# A minibinder against a DUF3617 family protein

The covered surface has two parts: an extended N-terminal segment rich in basic and aromatic residues, and a neighbouring patch of strands and loops with exposed hydrophobic side chains. The target is a DUF3617 family protein from a Thermodesulfobacteriales bacterium, possibly a single domain of it, and the binder has 93 residues. Structures and the effects of replacements all come from computational prediction, not measurement.

Target sequence: MNKFPRKWRYKQLFKLSLIVSFAVLASFSTAWAEESLPVVPGLYSVKSTTSSNLSPEPKSVTEEHCIPIDTFTPSMTLPDATCTATNVKKSGNKLRFDITCPGNVERPPMTGKAEVVTTKSTLNIKMEIVNTFEDKVYSVNSLSEGKRIGDCKK

Starting binder: SDELELLGVYVTDEDGNIVEALFLIRWIDDDGTDRFAEVYYDADEDNEWSDLTNEDGEVRAKALVIQNEDGDAYLLLFDLETFELTPFLLEPD

The two are predicted to dock like this:
């Protein structure tokens, strides 16, 4: 086969980022009573440590997030609006649930598991998300450790 | 587009599927740092991720070329700083 070196054409399909963030606005997938934990509203300093099967080293970032309401729900951890929380189980100050995200033209399907623990002054989220693209597995594990540091700024 | 340069040579079978290939990759991050790799693909092997290194030899990303049963070939790029996976559908001439 005689092929000359040449510049390949390509089409970028999507970018997939599984960095945990709090989606405070408009995550209304249902009006039903979703299992929840009490949380003290306020400004939280959140240290997130993320690891991946594709990275030799974890990465950590610390950010401030406002939690303006007193109820923490599984929906607040979901990567996007197409995802749902299932098999939600509450035990004391802990929620455990599965995450299911159907695929679309911009993103392959994802599955995951989460555990959320709240206290009067802390919020801890442990999450594993698994994505498969063309039979290749990409996974991310994150631990977000939040401490309340004051009131949300207006 | 201007942030990814991809050169390659390849051999195909009768159906147009890639049998073997060598890709040269230059991937520029948002800070303007070049990241380079040579990526080998062999249809008969379980190909492994290749490291993309900057000019100082530091590993900044990973690359993998895959091909499905339909003959669609993809370049998967994983940024080790952002943990973002970006698949590119490879288009023959």
């Amino acid at each position: 086969m005689n092929k000359f070196p040449r510049k390949w054409r390509y089409k970028q399909l999507f970018k997939l980022s599984l960095i945990v963030s709090f989606a405070v606005l408009a995550s209304f997938s249902t009006a039903w009573a979703e299992e929840s934990l009490p949380v003290v509203p306020g400004l939280y300093s959140v240290k997130s440590t993320t690891s991946s099967n594709l990275s030799p080293e974890p990465k950590s970032v610390t950010e401030e997030h406002c939690i303006p309401i007193d109820t923490f729900t599984p929906s607040m951890t979901l990567p996007d609006a197409t995802c749902t929380a299932t098999n939600v189980k509450k035990s004391g100050n802990k929620l455990r649930f599965d995450i299911t995200c159907p695929g679309n033209v911009e993103r392959p399907p994802m599955t995951g598991k989460a555990e959320v623990v709240t206290t009067k002054s802390t919020l801890n989220i442990k999450m594993e998300i698994v994505n498969t693209f063309e039979d290749k597995v990409y996974s991310v594990n994150s631990l977000s450790e939040g401490k309340r540091i004051g009131d949300c700024k207006k | 587009s201007d942030e990814l340069e991809l050169l390659g040579v390849y051999v195909t079978d009768e159906d147009g599927n890639i049998v073997e290939a060598l890709f040269l990759i230059r991937w520029i991050d948002d800070d303007g740092t070049d990241r380079f790799a040579e990526v080998y693909y062999d249809a008969d092997e379980d190909n492994e991720w290749s490291d993309l290194t900057n000019e100082d030899g530091e590993v900044r990303a990973k690359a993998l070329v895959i091909q499905n049963e339909d003959g669609d070939a993809y370049l998967l790029l994983f940024d080790l700083e952002t943990f973002e996976l970006t698949p590119f559908l490879l288009e023959p001439d």

At the start, the binder's first strand pairs with target Arg6 and Trp8, and its seventh strand pairs along the stretch from target Arg9 to Leu16. Its fifth and sixth strands cover the patch around target Phe133, Glu134 and Tyr138.

## The strands along the target's N-terminal segment

Within the binder, Pro87Asn with Leu90Thr sharply decreases predicted affinity. Binder Pro87 pairs with the backbone of target Leu13 and rests against Phe14 and Phe133, while binder Leu90 touches target Trp8. The variant has no reliable pose. Polar side chains may suit these aromatic surroundings poorly, but either replacement could be responsible.

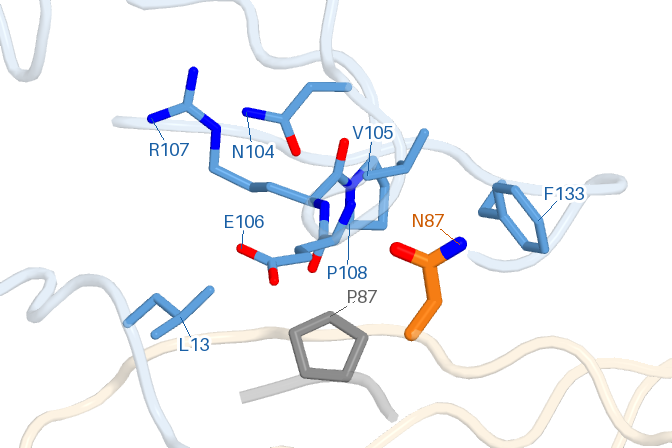
Pro87Asn near target Leu13, Phe133 and Asn104 to Pro108, with the old side chain gray, the new one orange and target residues blue. The close-ups each come from a single predicted structure, whose polar contacts are dashed; the description keeps to bonds found in a majority of the models.

Checked in silico, Phe83Tyr with Leu89Phe looks like a downgrade. Binder Phe83 lies against target Thr50 to Ser52, Ser55 and Lys59. Tyrosine keeps part of that seat, adds Leu18 and Ile19, and hydrogen bonds to Ser55 and the backbones of Leu18 and Glu57, though the bond to Tyr138 goes. Binder Phe89 keeps the leucine's contacts with target Lys11 and Leu13. These contacts do not explain the decline.

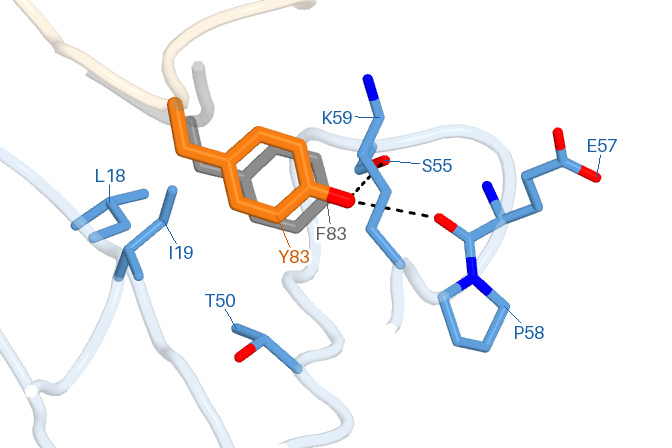
Phe83Tyr among target Leu18, Ile19, Thr50, Ser55 and Glu57 to Lys59.

Should the binder carry Gly8Ala and Pro87Ala, its affinity is expected to rise. Binder Ala8 keeps the backbone pairing with target Arg6, and adds a hydrogen bond to Asn2 and packing on Trp8. Binder Ala87 pairs with both target Leu13 and Phe14, plausibly because alanine has the backbone NH that proline lacks. The contributions cannot be separated, and both replacements are carried forward as the best design so far.

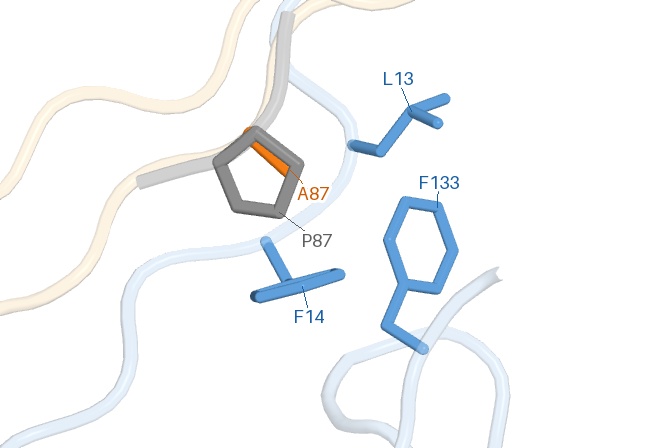
Pro87Ala beside target Leu13, Phe14 and Phe133.

Once Leu4Lys and Leu7Ser are introduced, the binder is predicted to bind far more loosely. Binder Leu4 lies on target Tyr10, and binder Leu7 on target Pro5, Arg6 and Lys7. No dependable pose remains. Losing two nonpolar contacts, and adding a positive charge near a basic segment, may unsettle the first strand.

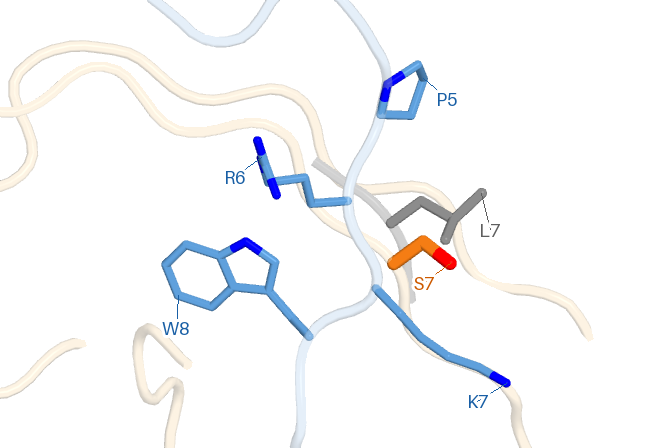
Leu7Ser, laid onto the earlier design's pose, with target Pro5 to Trp8.

## The contact with target Glu134

Predicted affinity for the Asn68Lys variant goes down steeply. Binder Asn68 hydrogen bonds to target Glu134, whereas lysine merely rests against it and forms no salt bridge. The short amide probably has a suitable reach that the longer side chain lacks, so opposite charges alone are no guarantee of a gain.

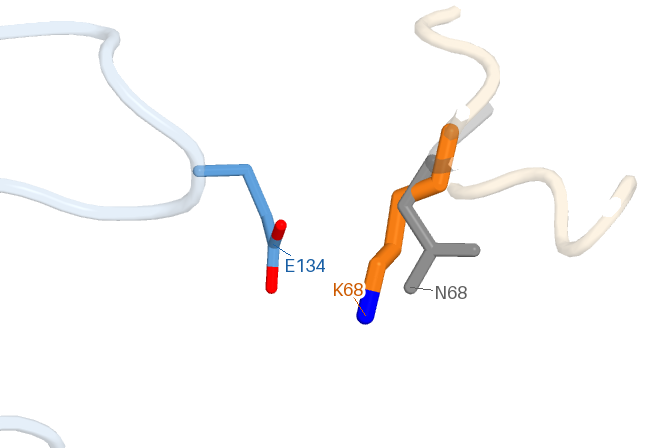
Asn68Lys beside target Glu134.

## Side chains around target Trp8 and Leu13

Within the binder, Tyr10Asn leaves predicted affinity about the same. Binder Tyr10 touches target Asn2 and Trp8, while asparagine makes no lasting contact. The first strand rearranges: binder Leu6 loses its pairing with target Trp8 and, with Leu7, takes over from Leu4 at the target's own Tyr10. That exchange may offset the loss, and the tyrosine stays.

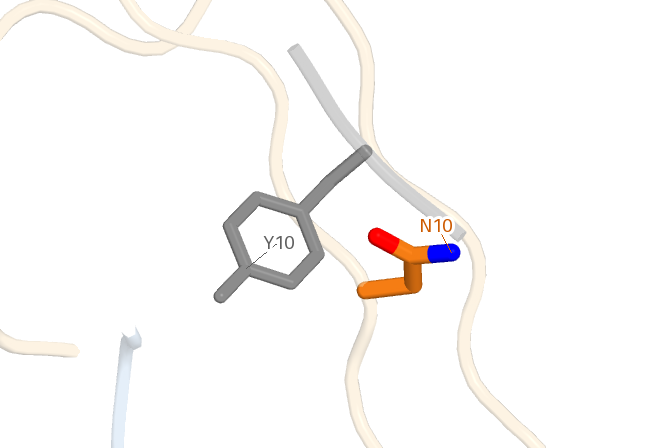
Tyr10Asn, with the old binder laid onto the new pose and no target residue close enough to draw.

Checked in silico, Leu89Ala looks like a wash and is not kept. Like the leucine, binder Ala89 pairs with target Lys11 and touches Leu13. The backbone seems to matter more here than a large side chain.

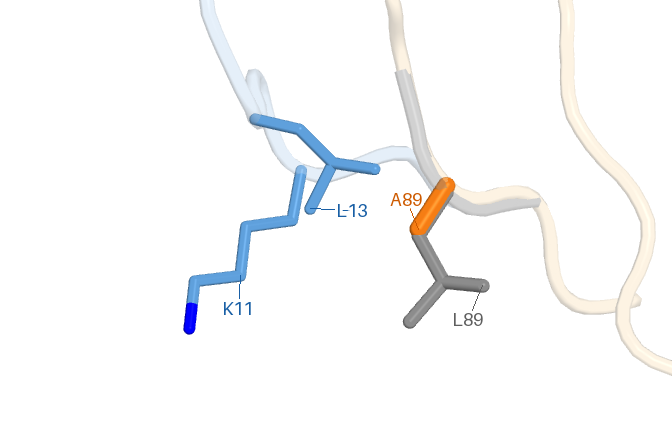
Leu89Ala beside target Lys11 and Leu13.

Should the binder carry Leu76Ile and Leu90Met, its affinity is expected to fall sharply. Binder Leu76 sits against target Phe133 and Tyr138, and binder Leu90 against target Trp8. The variant yields no trustworthy pose. Both new residues are hydrophobic, which suggests that shape matters at one or both sites.

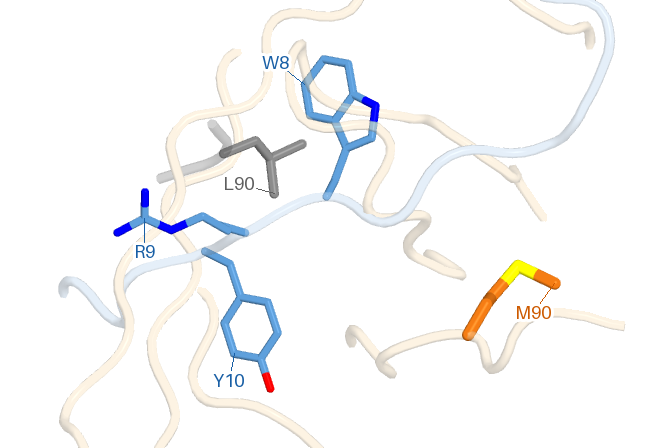
Leu90Met, laid onto the earlier design's pose, with target Trp8, Arg9 and Tyr10.

Once Leu7Val and Ala8Glu are introduced, the binder is predicted to bind much as before. Binder Val7 loses the leucine's contacts with target Pro5 to Lys7. Binder Glu8 gives up the bonds to target Asn2 and Arg6, but still touches Trp8 and hydrogen bonds to its backbone. Binder Leu6 again replaces Leu4 at target Tyr10. Gains and losses may cancel, and neither replacement is kept.

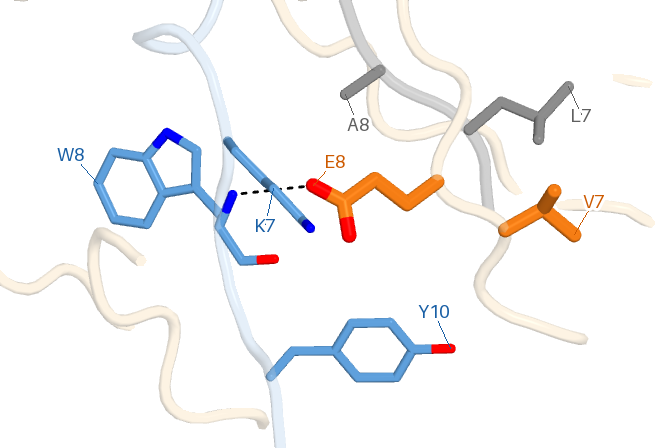
Ala8Glu and Leu7Val, with the old binder laid onto the new pose, near target Lys7, Trp8 and Tyr10.

## The aromatic patch and the flanking strands

Predicted affinity for the Tyr74Phe variant goes up. Binder Tyr74 contacts target Leu13, Phe133 and Glu134 with no hydrogen bond from its hydroxyl. Phenylalanine keeps Leu13 and, in this model, meets Leu54 and Tyr138. Removing an unpartnered polar group from a largely hydrophobic site probably helps, even though the binder's contacts with target Asn2 lapse. Phe74 joins the best design so far.

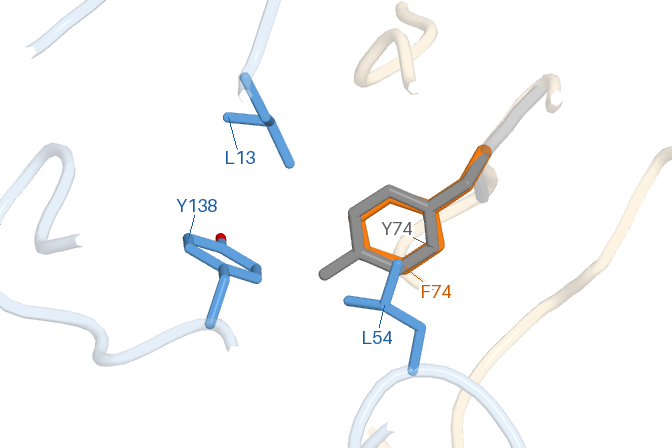
Tyr74Phe, with the old binder laid onto the new pose, among target Leu13, Leu54 and Tyr138.

Within the binder, Leu7Asp greatly decreases predicted affinity. Binder Leu7 lies along target Arg6 and Lys7, and with aspartate no convincing pose is found. Although these neighbours are positively charged, their long hydrocarbon stems may be what the leucine uses. Aspartate is also a poor strand former.

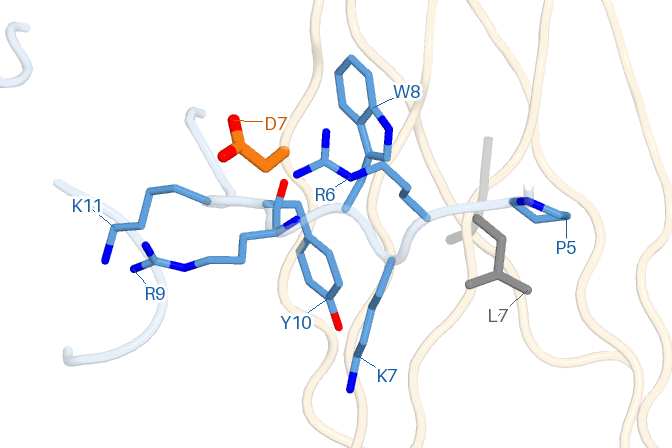
Leu7Asp, laid onto the earlier design's pose, with target Pro5 to Lys11.

Checked in silico, Leu76Met with Glu84Thr looks like an upgrade. In the current model binder Leu76 has no stable target contact, whereas the longer, flexible methionine reaches target Phe133 and Tyr138. Binder Thr84 stays against target Lys15 but loses the glutamate's hydrogen bond to Ser21. Binder Lys62 also gains a bond to the backbone of target Leu54. Better aromatic packing and threonine's preference for strands could each contribute, and both replacements enter the best design so far.

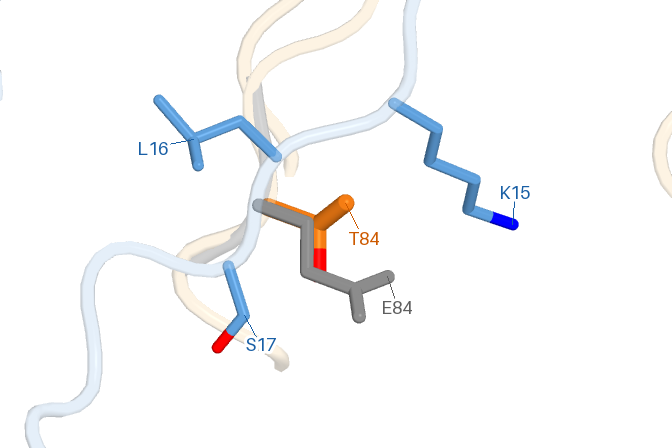
Glu84Thr, with the old binder laid onto the new pose, beside target Lys15, Leu16 and Ser17.

## The surroundings of target Arg6 to Trp8

Should the binder now carry Tyr10Asn, its affinity is expected to fall. Binder Tyr10 rests on target Trp8, and asparagine loses that contact. The first strand rearranges much as before, with binder Leu6 losing its pairing to Trp8. The contacts do not clearly show why a previously neutral replacement now costs something, but its effect appears to depend on the rest of the design.

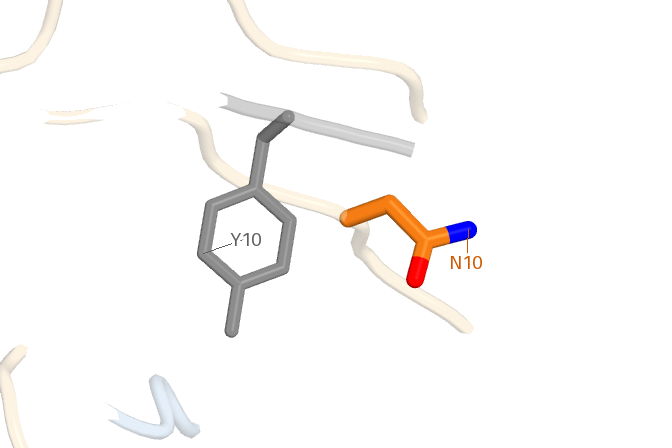
Tyr10Asn, with the old binder laid onto the new pose and no target residue near enough to show.

Once Leu7Asp is introduced into this design, the binder is predicted to bind more loosely. The leucine's packing on target Pro5 to Lys7 disappears, and aspartate finds no steady partner. The pose shifts: binder Asp46 trades its salt bridge with target Lys136 for one with Lys59, and binder Trp49 moves from target Leu54 and Tyr138 to Val61. Leu7 therefore seems to help position the whole binder.

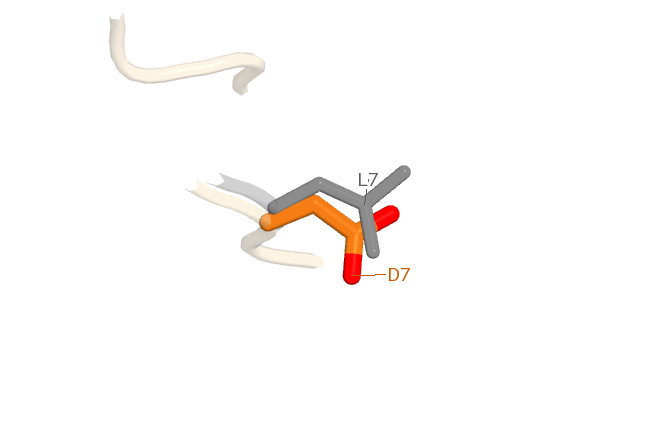
Leu7Asp, with the old binder laid onto the new pose and no target residue within drawing range.

Predicted affinity for the Asp93Pro variant stays about the same. Binder Asp93 only grazes target Lys7 and Arg9, while proline settles against Arg6 and Trp8. Extra packing at this probably mobile chain end seems to add little, and the aspartate stays.

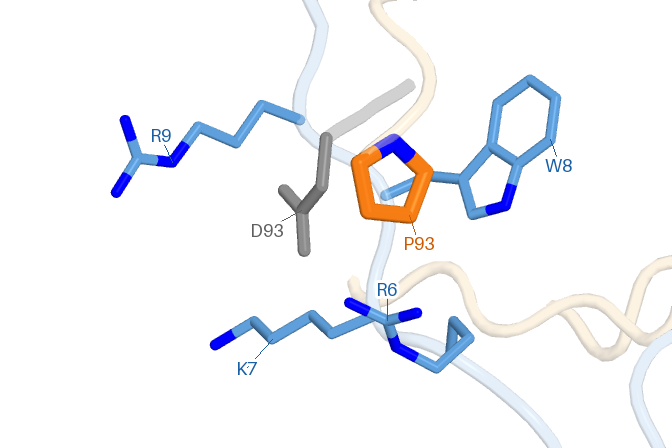
Asp93Pro beside target Arg6 to Arg9.

Within the binder, Leu7Asp with Tyr40Phe decreases predicted affinity. Binder position 40 has no steady target contact with either ring. Binder Asp7 now forms a salt bridge with target Lys7 in place of the leucine's packing, but the pose shifts. Binder Leu6 loses its pairing with target Trp8, and binder Asp46 leaves target Lys136 to sit near the like-charged Glu57. Given its effect alone, Asp7 is the likelier cause.

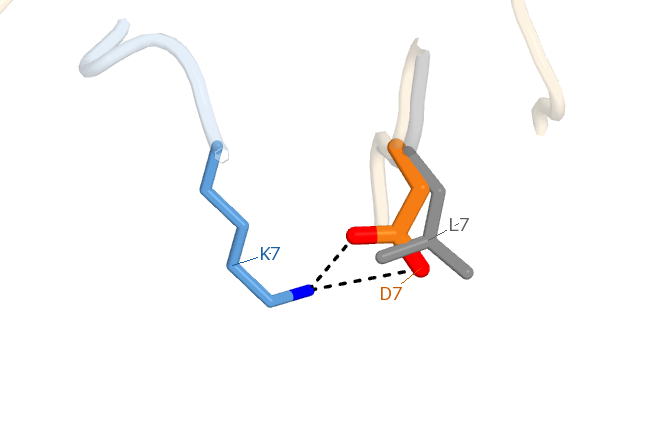
Leu7Asp, with the old binder laid onto the new pose, beside target Lys7.

## The whole interface

The best design overall carries Gly8Ala, Tyr74Phe, Leu76Met, Glu84Thr and Pro87Ala. It is predicted to bind far better than the starting design, with a confidently modelled interface.

Final binder: SDELELLAVYVTDEDGNIVEALFLIRWIDDDGTDRFAEVYYDADEDNEWSDLTNEDGEVRAKALVIQNEDGDAFLMLFDLETFTLTAFLLEPD

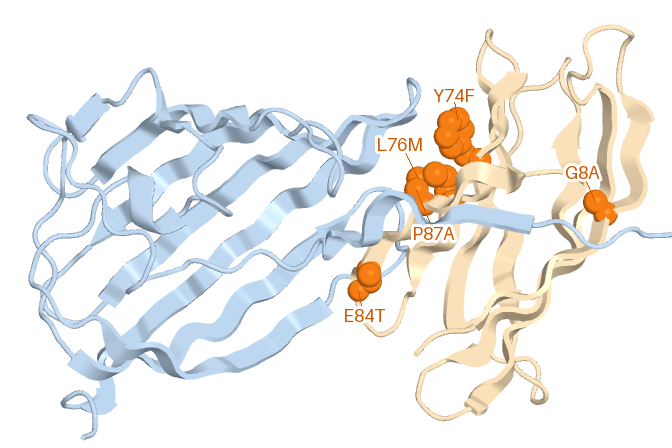
The final complex, with the target pale blue, the binder pale orange and side chains that differ from the start as orange spheres.

The predictions favor a binder that pairs two strands with the target's N-terminal segment: binder positions 6 and 8 with target Trp8 and Arg6, and positions 83 to 91 along target Leu18 to Arg9. Alanines at binder positions 8 and 87 are favored as a pair, and position 89 tolerates a small side chain. Binder Leu7 suits target Pro5 to Lys7, while binder Tyr10 and Leu90 cover target Trp8, although the evidence for Leu90 comes only from paired replacements.

On the neighbouring patch, the predictions favor hydrophobic binder side chains against target Phe133 and Tyr138: Phe74, which in the final model touches Leu13, Phe133 and Glu134, and Met76, tested together with Thr84. Binder Asn68 supplies the hydrogen bond to target Glu134.

They disfavor aspartate at binder position 7, lysine at 68 and, in the improved design, asparagine at 10. On this target, a charge placed beside its opposite is a poor modelled substitute for existing packing or a well-placed hydrogen bond.